# Substitutions in a minibinder against a GNAT family N-acetyltransferase

The target was a GNAT family N-acetyltransferase from Actinomycetes.

Target sequence: MTNGDQNNDGHGSTVVDAPDHNRYEIHVDGQRAGFAAYIDADNQRIFHHTVVDDQYSGRGLAGELVTAALSRTRDAGKRIVPVCSYVAKFVEKHHEFDDVVDPVTPAALEIAGAENK

Starting binder sequence: SNEEEEDEDDLDLDDIDDLLDYYARNFAMIMEMKKEAEKNPEAKEKYERVYEAHGPEYLKEYKKLAKKKAAKKAAN

This is the structural model for those sequences.
């Protein structure tokens, strides 16, 4: 049950917590390949933007990133609000998070829109 | 911004239907906010911010996915 996995195998990717930037990042060979951005409100973590740079596309990095991000969010005792379409689609297929997924609300859309366009 | 192109290019019909529903529900939510905006200035400001941030994108993505769904059905 270790969700703070700092997988740093020299061939692959590592998901890094970047709370000072309100995001989870995925790094490949020391370069940031993408991120999943969030805003915390009360006990909810509102995921509003998921990016993987074009040069890293096709490697399954977004799935790896979001899996780690949601797992660590749950382990931190927070609920998931999937404003980002990637995360919304992800949780429809990955039911292990159902007990901590909250529906998108007008308040969540407002928060997501105010912080990142 | 660099969206996940792999996921969109590999979407099956179930994925497309899920995303169409996602955008339709969230857009309907924004339209409910528009109704509330008629009632007071604070609700109006919230609606305008949310629509500017999400509304055009949701319409664009919905139309794109609807075309993709039609193309996949025609290929069968």
């Amino acid at each position: 049950m270790t969700n703070g996995d700092q997988n740093n195998d020299g061939h692959g990717s590592t998901v890094v917590d970047a709370p000072d930037h309100n995001r989870y990042e995925i790094h490949v060979d020391g370069q940031r390949a993408g991120f999943a951005a969030y805003i915390d409100a009360d006990n909810q973590r509102i995921f509003h933007h998921t990016v993987v740079d074009d040069q890293y596309s096709g490697r399954g990095l977004a799935g790896e990133l979001v899996t780690a991000a949601l797992s660590r969010t749950r382990d931190a005792g927070k609920r998931i609000v999937p404003v980002c379409s990637y995360v919304a689609k992800f949780v429809e297929k990955h039911h292990e998070f159902d007990d901590v997924v909250d529906p998108v609300t007008p308040a969540a859309l407002e928060i997501a829109g105010a912080e990142n366009k | 911004s660099n969206e996940e192109e792999e996921d969109e290019d590999d979407l099956d019909l179930d994925d497309i239907d899920d995303l169409l529903d996602y955008y339709a529900r969230n857009f309907a939510m924004i339209m409910e906010m528009k109704k509330e905006a008629e009632k007071n200035p604070e609700a109006k400001e919230k609606y305008e911010r949310v629509y500017e941030a999400h509304g055009p994108e949701y319409l664009k993505e919905y139309k794109k996915l609807a075309k993709k769904k039609a193309a996949k059905k025609a290929a069968n």

Every structure and every change in binding described here was predicted by a computational model, and none was measured.

## Step 1: D18M+L19I+Y23F+A53L

D18M+L19I+Y23F+A53L gave a large predicted loss, so the starting binder remained the parent sequence. In binder helix 2, Met18 replaced an acid near target Glu92, Ile19 also reached Glu92, and Phe23 added contact with target Lys89. In helix 3, Leu53 only grazed target Gly113, where alanine had rested. Binder Tyr22 also lost its hydrogen bond to the target's Val83 backbone. No single substitution could be blamed.

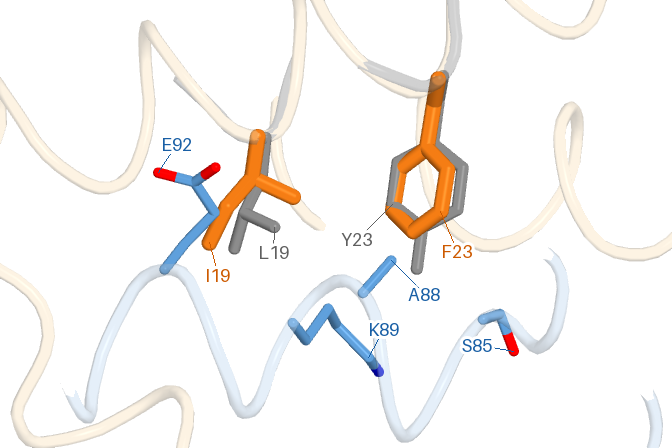
L19I+Y23F near target Ser85, Lys89 and Glu92, with the old binder overlaid on the new pose (old side chains gray, new ones orange, target residues blue). The close-ups each come from a single predicted structure, whose polar contacts are dashed; only those that persist from model to model count as bonds in the text.

## Step 2: N2G+E6D+E52I+Y58R

N2G+E6D+E52I+Y58R was predicted to be severely damaging, and the binder could not be placed reliably. Of these positions in helices 1 and 3, only Tyr58 had consistently touched the target, lightly, at Val83 and Leu109. Such sparse contacts did not explain the loss.

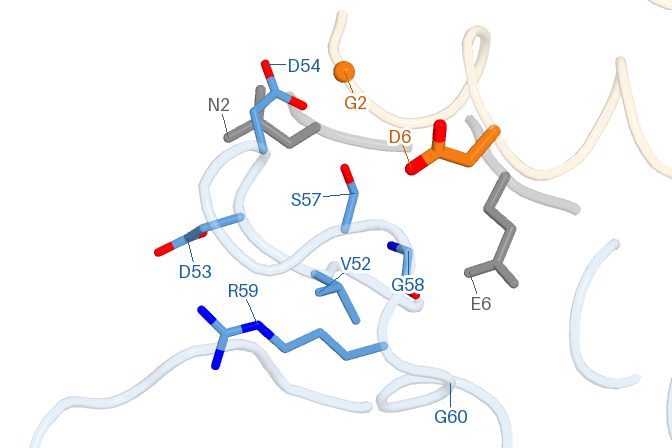
N2G+E6D, overlaid on the earlier pose, near target Ser57, Gly58 and Arg59.

## Step 3: E6L+L11S+D12H+Y22N

A predicted loss followed E6L+L11S+D12H+Y22N. The binder shifted, and Leu6 in helix 1 settled against target Tyr86, Lys89, Phe90 and Lys93. In the binder's loop, Ser11 lost leucine's contact with Lys89, and His12 found no lasting partner. Binder Asn22 hydrogen-bonded to target Glu92 but gave up tyrosine's contacts with Val83, Ser85 and Ala88. The lost packing may have outweighed the new.

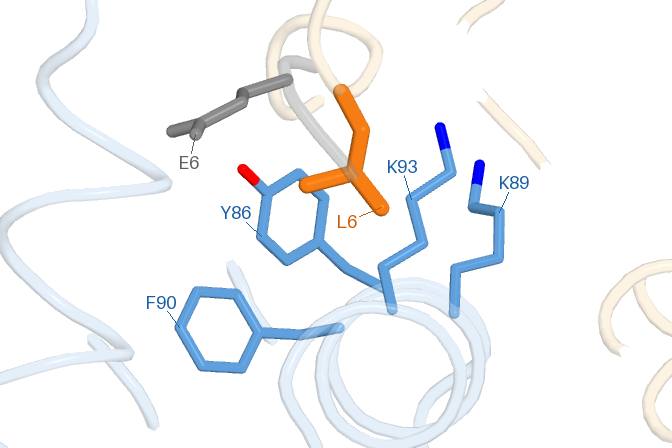
E6L beside target Tyr86, Lys89 and Phe90, with the old binder overlaid on the new pose.

## Step 4: N26V+V50I

N26V+V50I was predicted to be damaging. Binder Val26 pressed more closely than asparagine against target Val104 and Leu109, while Ile50 in helix 3 kept contact with target Leu109 and Glu110. Binder Tyr22 again lost its bond to Val83. Adding hydrophobic contact was evidently not enough.

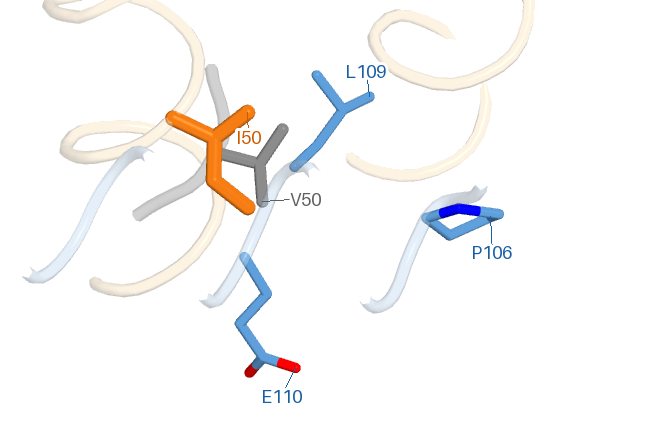
V50I beside target Pro106, Leu109 and Glu110.

## Step 5: E4I+D15T+M29D+I30Y

E4I+D15T+M29D+I30Y brought a large predicted loss and left the binder's placement uncertain. Binder Glu4 had grazed target Tyr86, and Asp15 had formed a salt bridge with target Lys93. Binder Met29 and Ile30 had covered the target's largely nonpolar patch of Val104, Thr105, Pro106 and Leu109. Burying aspartate there would plausibly be costly, although its effect was not isolated.

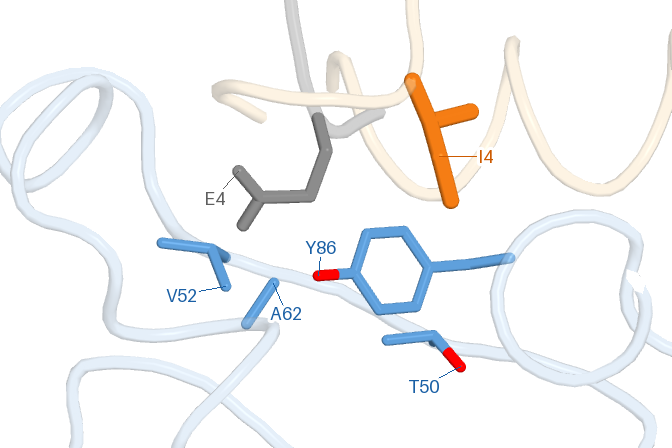
E4I near target Val52, Ala62 and Tyr86.

## Step 6: E4W

On its own, E4W produced a predicted loss. The tryptophan in helix 1 lay against target Tyr86 and Lys89, whereas glutamate had only brushed Tyr86. The added contacts did not explain the result, though an acid may better suit the neighborhood of a lysine.

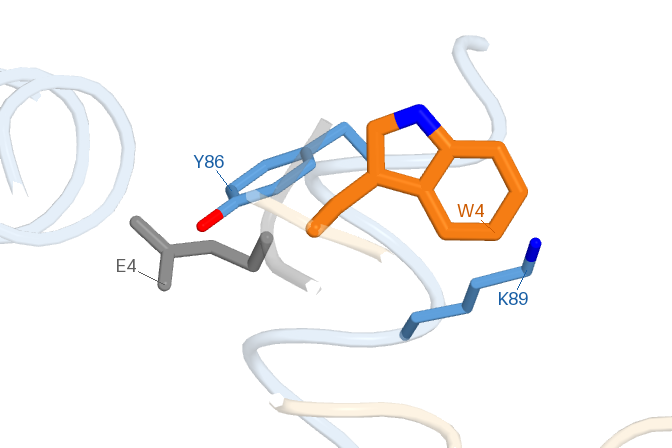
E4W beside target Tyr86 and Lys89, with the old binder overlaid on the new pose.

## Step 7: N2E+D7Y

N2E+D7Y was predicted to be tolerated, without a gain, and was not kept. Binder position 2 still had no stable partner. In a shifted pose, Tyr7 hydrogen-bonded to target Ser85 and leaned on Tyr86, where aspartate had made no lasting contact. New contacts thus did not guarantee better predicted binding.

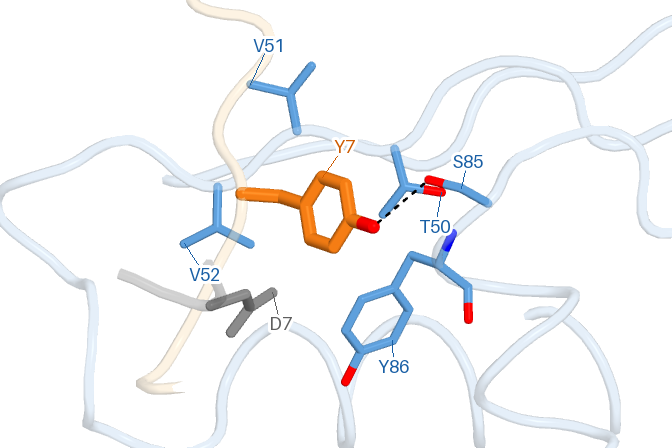
D7Y near target Ser85 and Tyr86, with the old binder overlaid on the new pose.

## Step 8: D15N+L19K+Y22S+Y23G

With D15N+L19K+Y22S+Y23G came a large predicted loss, and no dependable complex emerged. Helix 2 lost the acid that paired with target Lys93 and the rings that covered Ser85 and Ala88. A lysine also replaced the leucine beside target Lys89. Lost packing, charge repulsion and glycine's weak helix propensity could all have contributed.

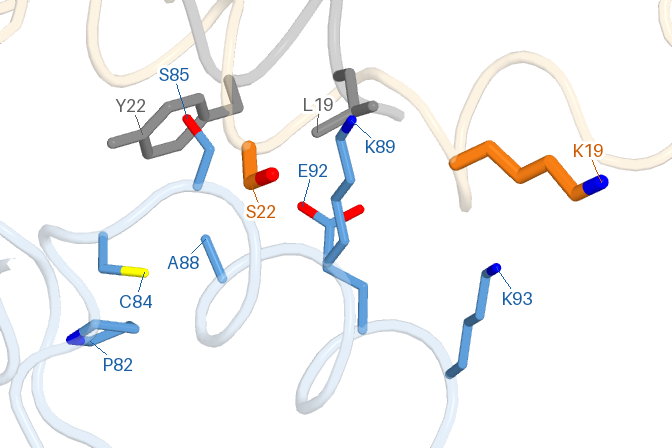
Y22S+L19K near target Ser85, Ala88 and Lys89.

## Step 9: L19Y+H54K

L19Y+H54K was predicted to be highly damaging, with the pose unresolved. Binder Leu19 had touched target Lys89, while His54 in helix 3 had rested on target Leu109 and bonded to its backbone. A flexible, charged lysine may replace that ring poorly, but either substitution could have been responsible.

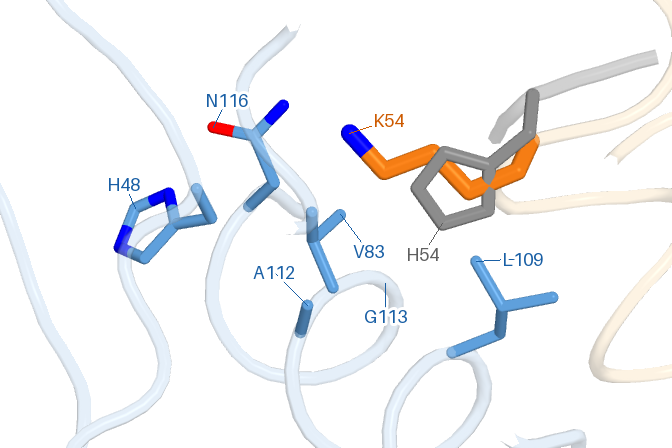
H54K near target His48, Val83 and Leu109.

## Step 10: N26D

The single substitution N26D led to a predicted loss. Asparagine in helix 2 had skimmed target Val104 and Leu109, and aspartate sat against Val104. Because the two side chains are similar in shape, the likely cost was placing a charge on a nonpolar surface.

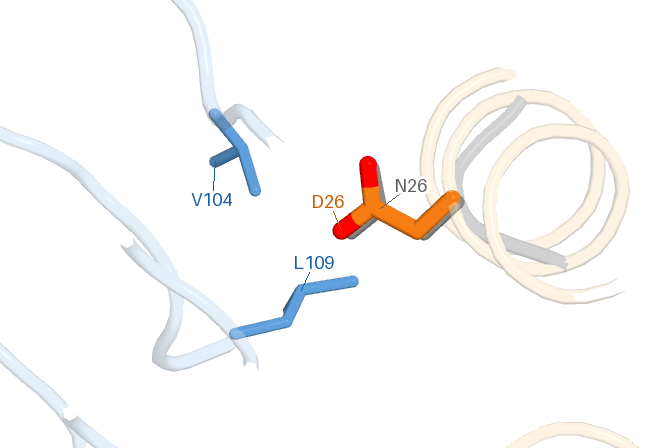
N26D beside target Val104 and Leu109.

## Step 11: E3D+L19V+K46L+H54M

E3D+L19V+K46L+H54M caused a large predicted loss and yielded no trustworthy placement. Binder Glu3 had lacked a regular partner, but Leu19, Lys46 and His54 had met target Lys89, Glu110 and Leu109, respectively. Positions 19 and 54 changed together, as in step 9, so their effects remained entangled.

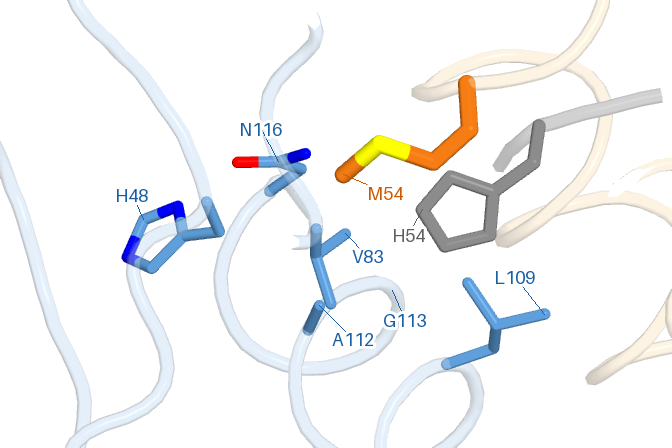
H54M near target His48, Val83 and Leu109.

## Step 12: Y22Q+N26F+V50K+A53W

The predicted loss from Y22Q+N26F+V50K+A53W was large, and the binding mode was unclear. The substitutions removed the binder's Tyr22 ring, put a charge where valine had met target Leu109, and added bulk facing target Val104 and Gly113. Crowding and lost packing were both plausible causes.

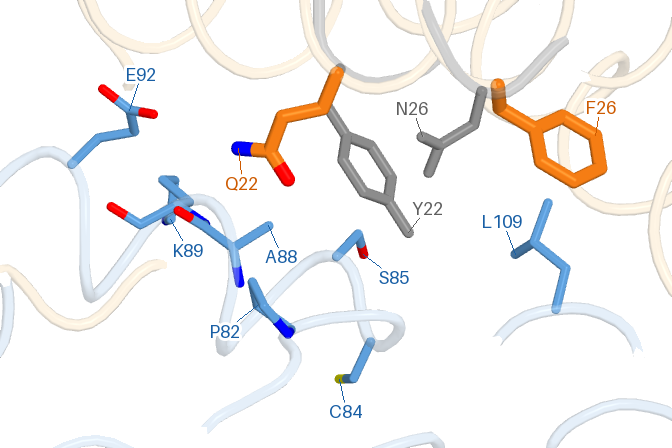
Y22Q+N26F, overlaid on the earlier pose, near target Ser85, Ala88 and Leu109.

## Step 13: D18R

D18R gave a large predicted gain, and this variant became the parent sequence. Asp18 in helix 2 had sat near the similarly charged target Glu92, whereas arginine lay against it and formed a salt bridge. Turning repulsion into attraction probably drove the gain. The binder also shifted, bringing its Glu3 to target Gly58, Leu11 to target Lys93 and Arg49 to target Gly113.

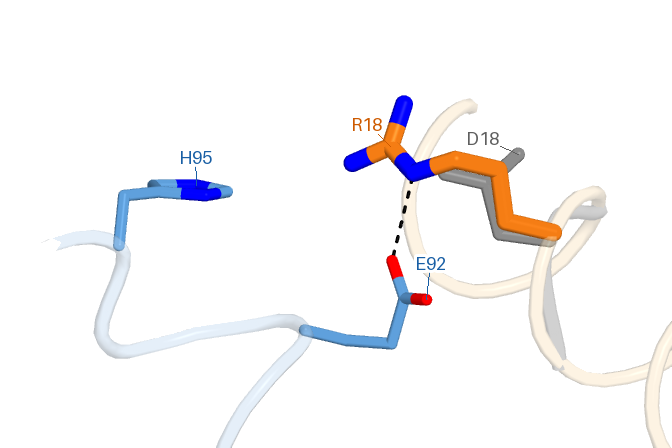
D18R beside target Glu92 and His95, with the old binder overlaid on the new pose.

## Step 14: E4D+D7L+Y23F+H54Y

E4D+D7L+Y23F+H54Y was predicted to be advantageous, and all four substitutions entered the parent sequence. Binder Asp4 gained a salt bridge with target Lys89. Leu7 traded aspartate's bridge to target Lys93, present in the shifted pose, for packing against Tyr86, Lys89 and Phe90, whose rings and aliphatic stem suit leucine.

Binder Phe23 gave up a hydrogen bond to target Ser85 but stayed against it and reached Lys89. Binder His54 had by now rested on target His48 and Val83. Tyrosine kept Val83, added Ala112, and hydrogen-bonded to Asn116 and the His48 backbone. Binder Tyr22 lost its bond to Val83, which therefore seemed dispensable. The credit belonged to the group.

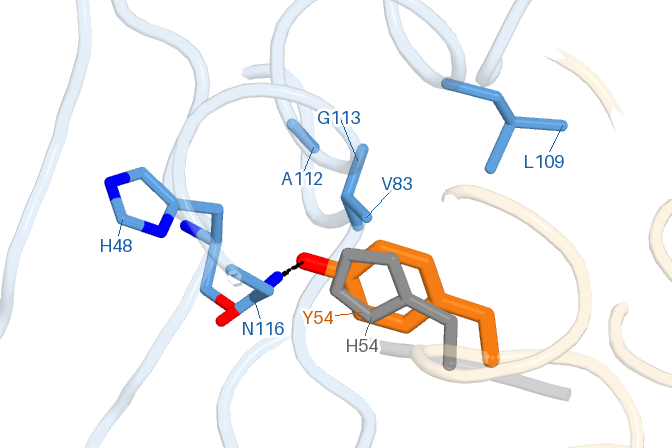
H54Y among target His48, Val83, Ala112 and Asn116.

## Step 15: D15E

D15E left predicted binding essentially unchanged and was not adopted. The longer acid in helix 2 kept the salt bridge with target Lys93 and avoided aspartate's close approach to target Glu92, a relief that apparently mattered little by itself.

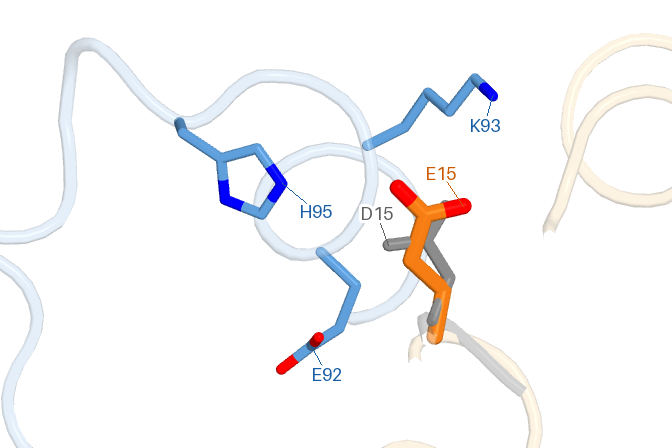
D15E near target Glu92, Lys93 and His95.

## Step 16: E6R+L19F+N26Y+E61D

E6R+L19F+N26Y+E61D was predicted to be strongly damaging. Binder Arg6 engaged target Gly58 and Gly60 more closely, Phe19 added target Lys93, Tyr26 stayed on target Val104, and Asp61 retained a salt bridge with target Lys89. However, binder Asn2 and Glu3 let go of target Ser57, and Glu8 lost packing against Lys89. These exchanges did not readily explain so large a loss.

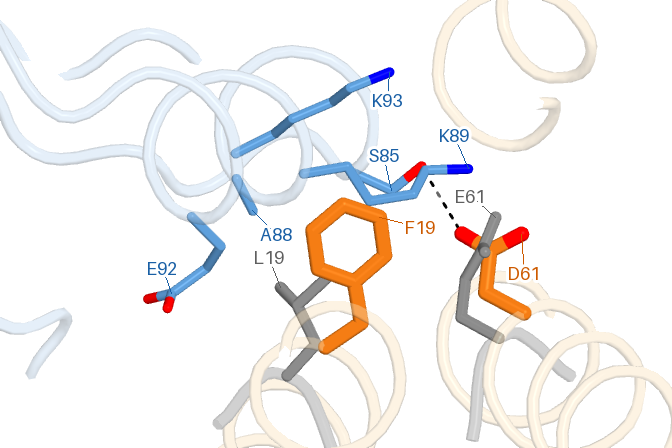
L19F+E61D near target Ser85, Lys89 and Lys93.

## Step 17: L19P

L19P was predicted to be tolerated, and the parent sequence stayed as it was. Proline kept contact with target Glu92 but lost Lys89. Binder Arg18 gained hydrogen bonds to target His95 and the Glu92 backbone, while helix 1 lost contacts with target Val52 and Ser57. Although proline usually strains a helix, these changes may have balanced out.

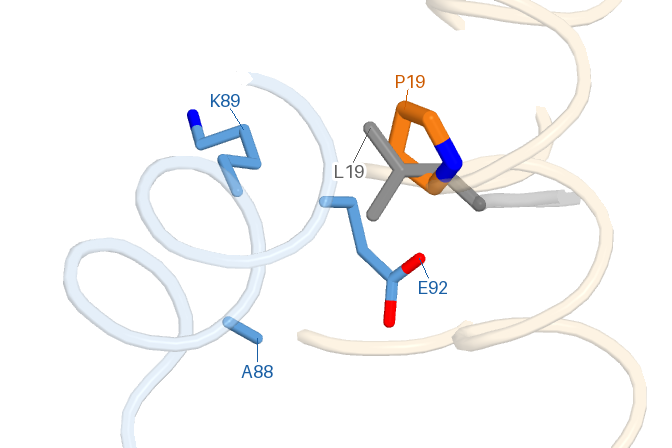
L19P beside target Ala88, Lys89 and Glu92.

## Step 18: Y58I+E61S

Y58I+E61S resulted in a predicted loss. In helix 3, Tyr58 had bonded to the target's Val83 backbone and rested on Leu109, and isoleucine did neither. Ser61 hydrogen-bonded to target Ser85 but forfeited glutamate's salt bridge with Lys89. Either loss could have mattered.

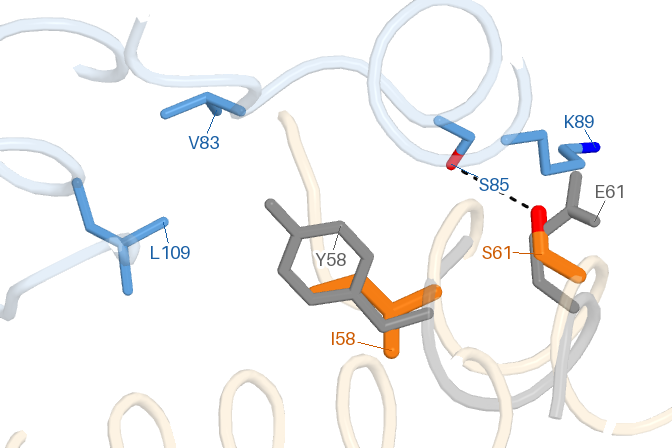
Y58I+E61S near target Val83, Ser85, Lys89 and Leu109.

## Step 19: D10L+D15E

D10L+D15E delivered a predicted gain and was carried forward. Leu10 in helix 1 kept its backbone hydrogen bond to target Lys93. Binder Glu15 retained the Lys93 salt bridge and now lay against Glu92 and Lys93, while binder Glu3 gained a bond to the target's Ala62 backbone. Since D15E alone had been neutral, D10L appeared to make the difference, by itself or with Glu15, although its own contacts did not show why.

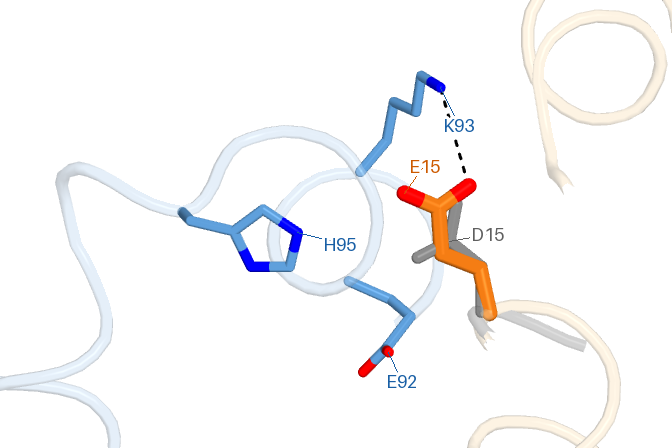
D15E beside target Glu92, Lys93 and His95.

## The final design and what the target wanted

The best design combined E4D+D7L+D10L+D15E+D18R+Y23F+H54Y. It showed a large predicted gain over the start and a confidently modelled interface.

Final binder sequence: SNEDEELEDLLDLDEIDRLLDYFARNFAMIMEMKKEAEKNPEAKEKYERVYEAYGPEYLKEYKKLAKKKAAKKAAN

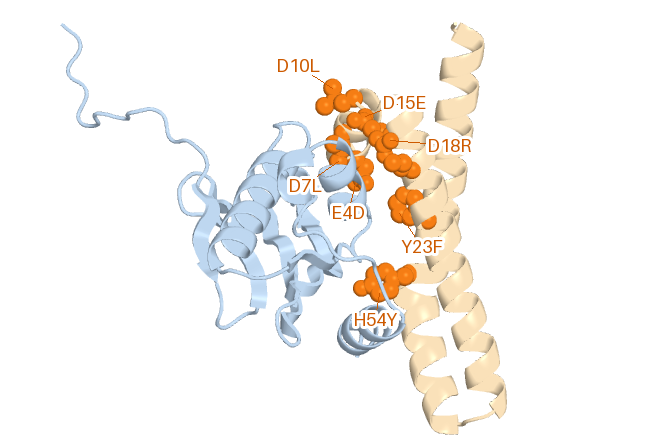
The final complex, with the target pale blue, the binder pale orange and side chains that differ from the start as orange spheres.

Above all, the predictions favored complementary charge along the target helix bearing Lys89, Glu92 and Lys93. The clearest evidence was for arginine at binder position 18, opposite Glu92. Acids at binder positions 4, 8 and 61 paired with Lys89, and one at 15 paired with Lys93.

The favored design also placed leucine at position 7 against target Tyr86 and Phe90, and methionines at 29 and 33 around target Pro106. Aromatic rings at 22, 23, 54 and 58 covered the surface around target Val83, Ser85 and Leu109, with the tyrosines also bonding to the target backbone. Support for these choices came from contacts and grouped substitutions, so it was less direct.

The predictions disfavored aspartate at binder position 18 or 26 and tryptophan at 4. They also disfavored combinations that removed the rings at 22, 54 or 58, or put charges at 29 or 50, facing the target's nonpolar patch around Pro106 and Leu109.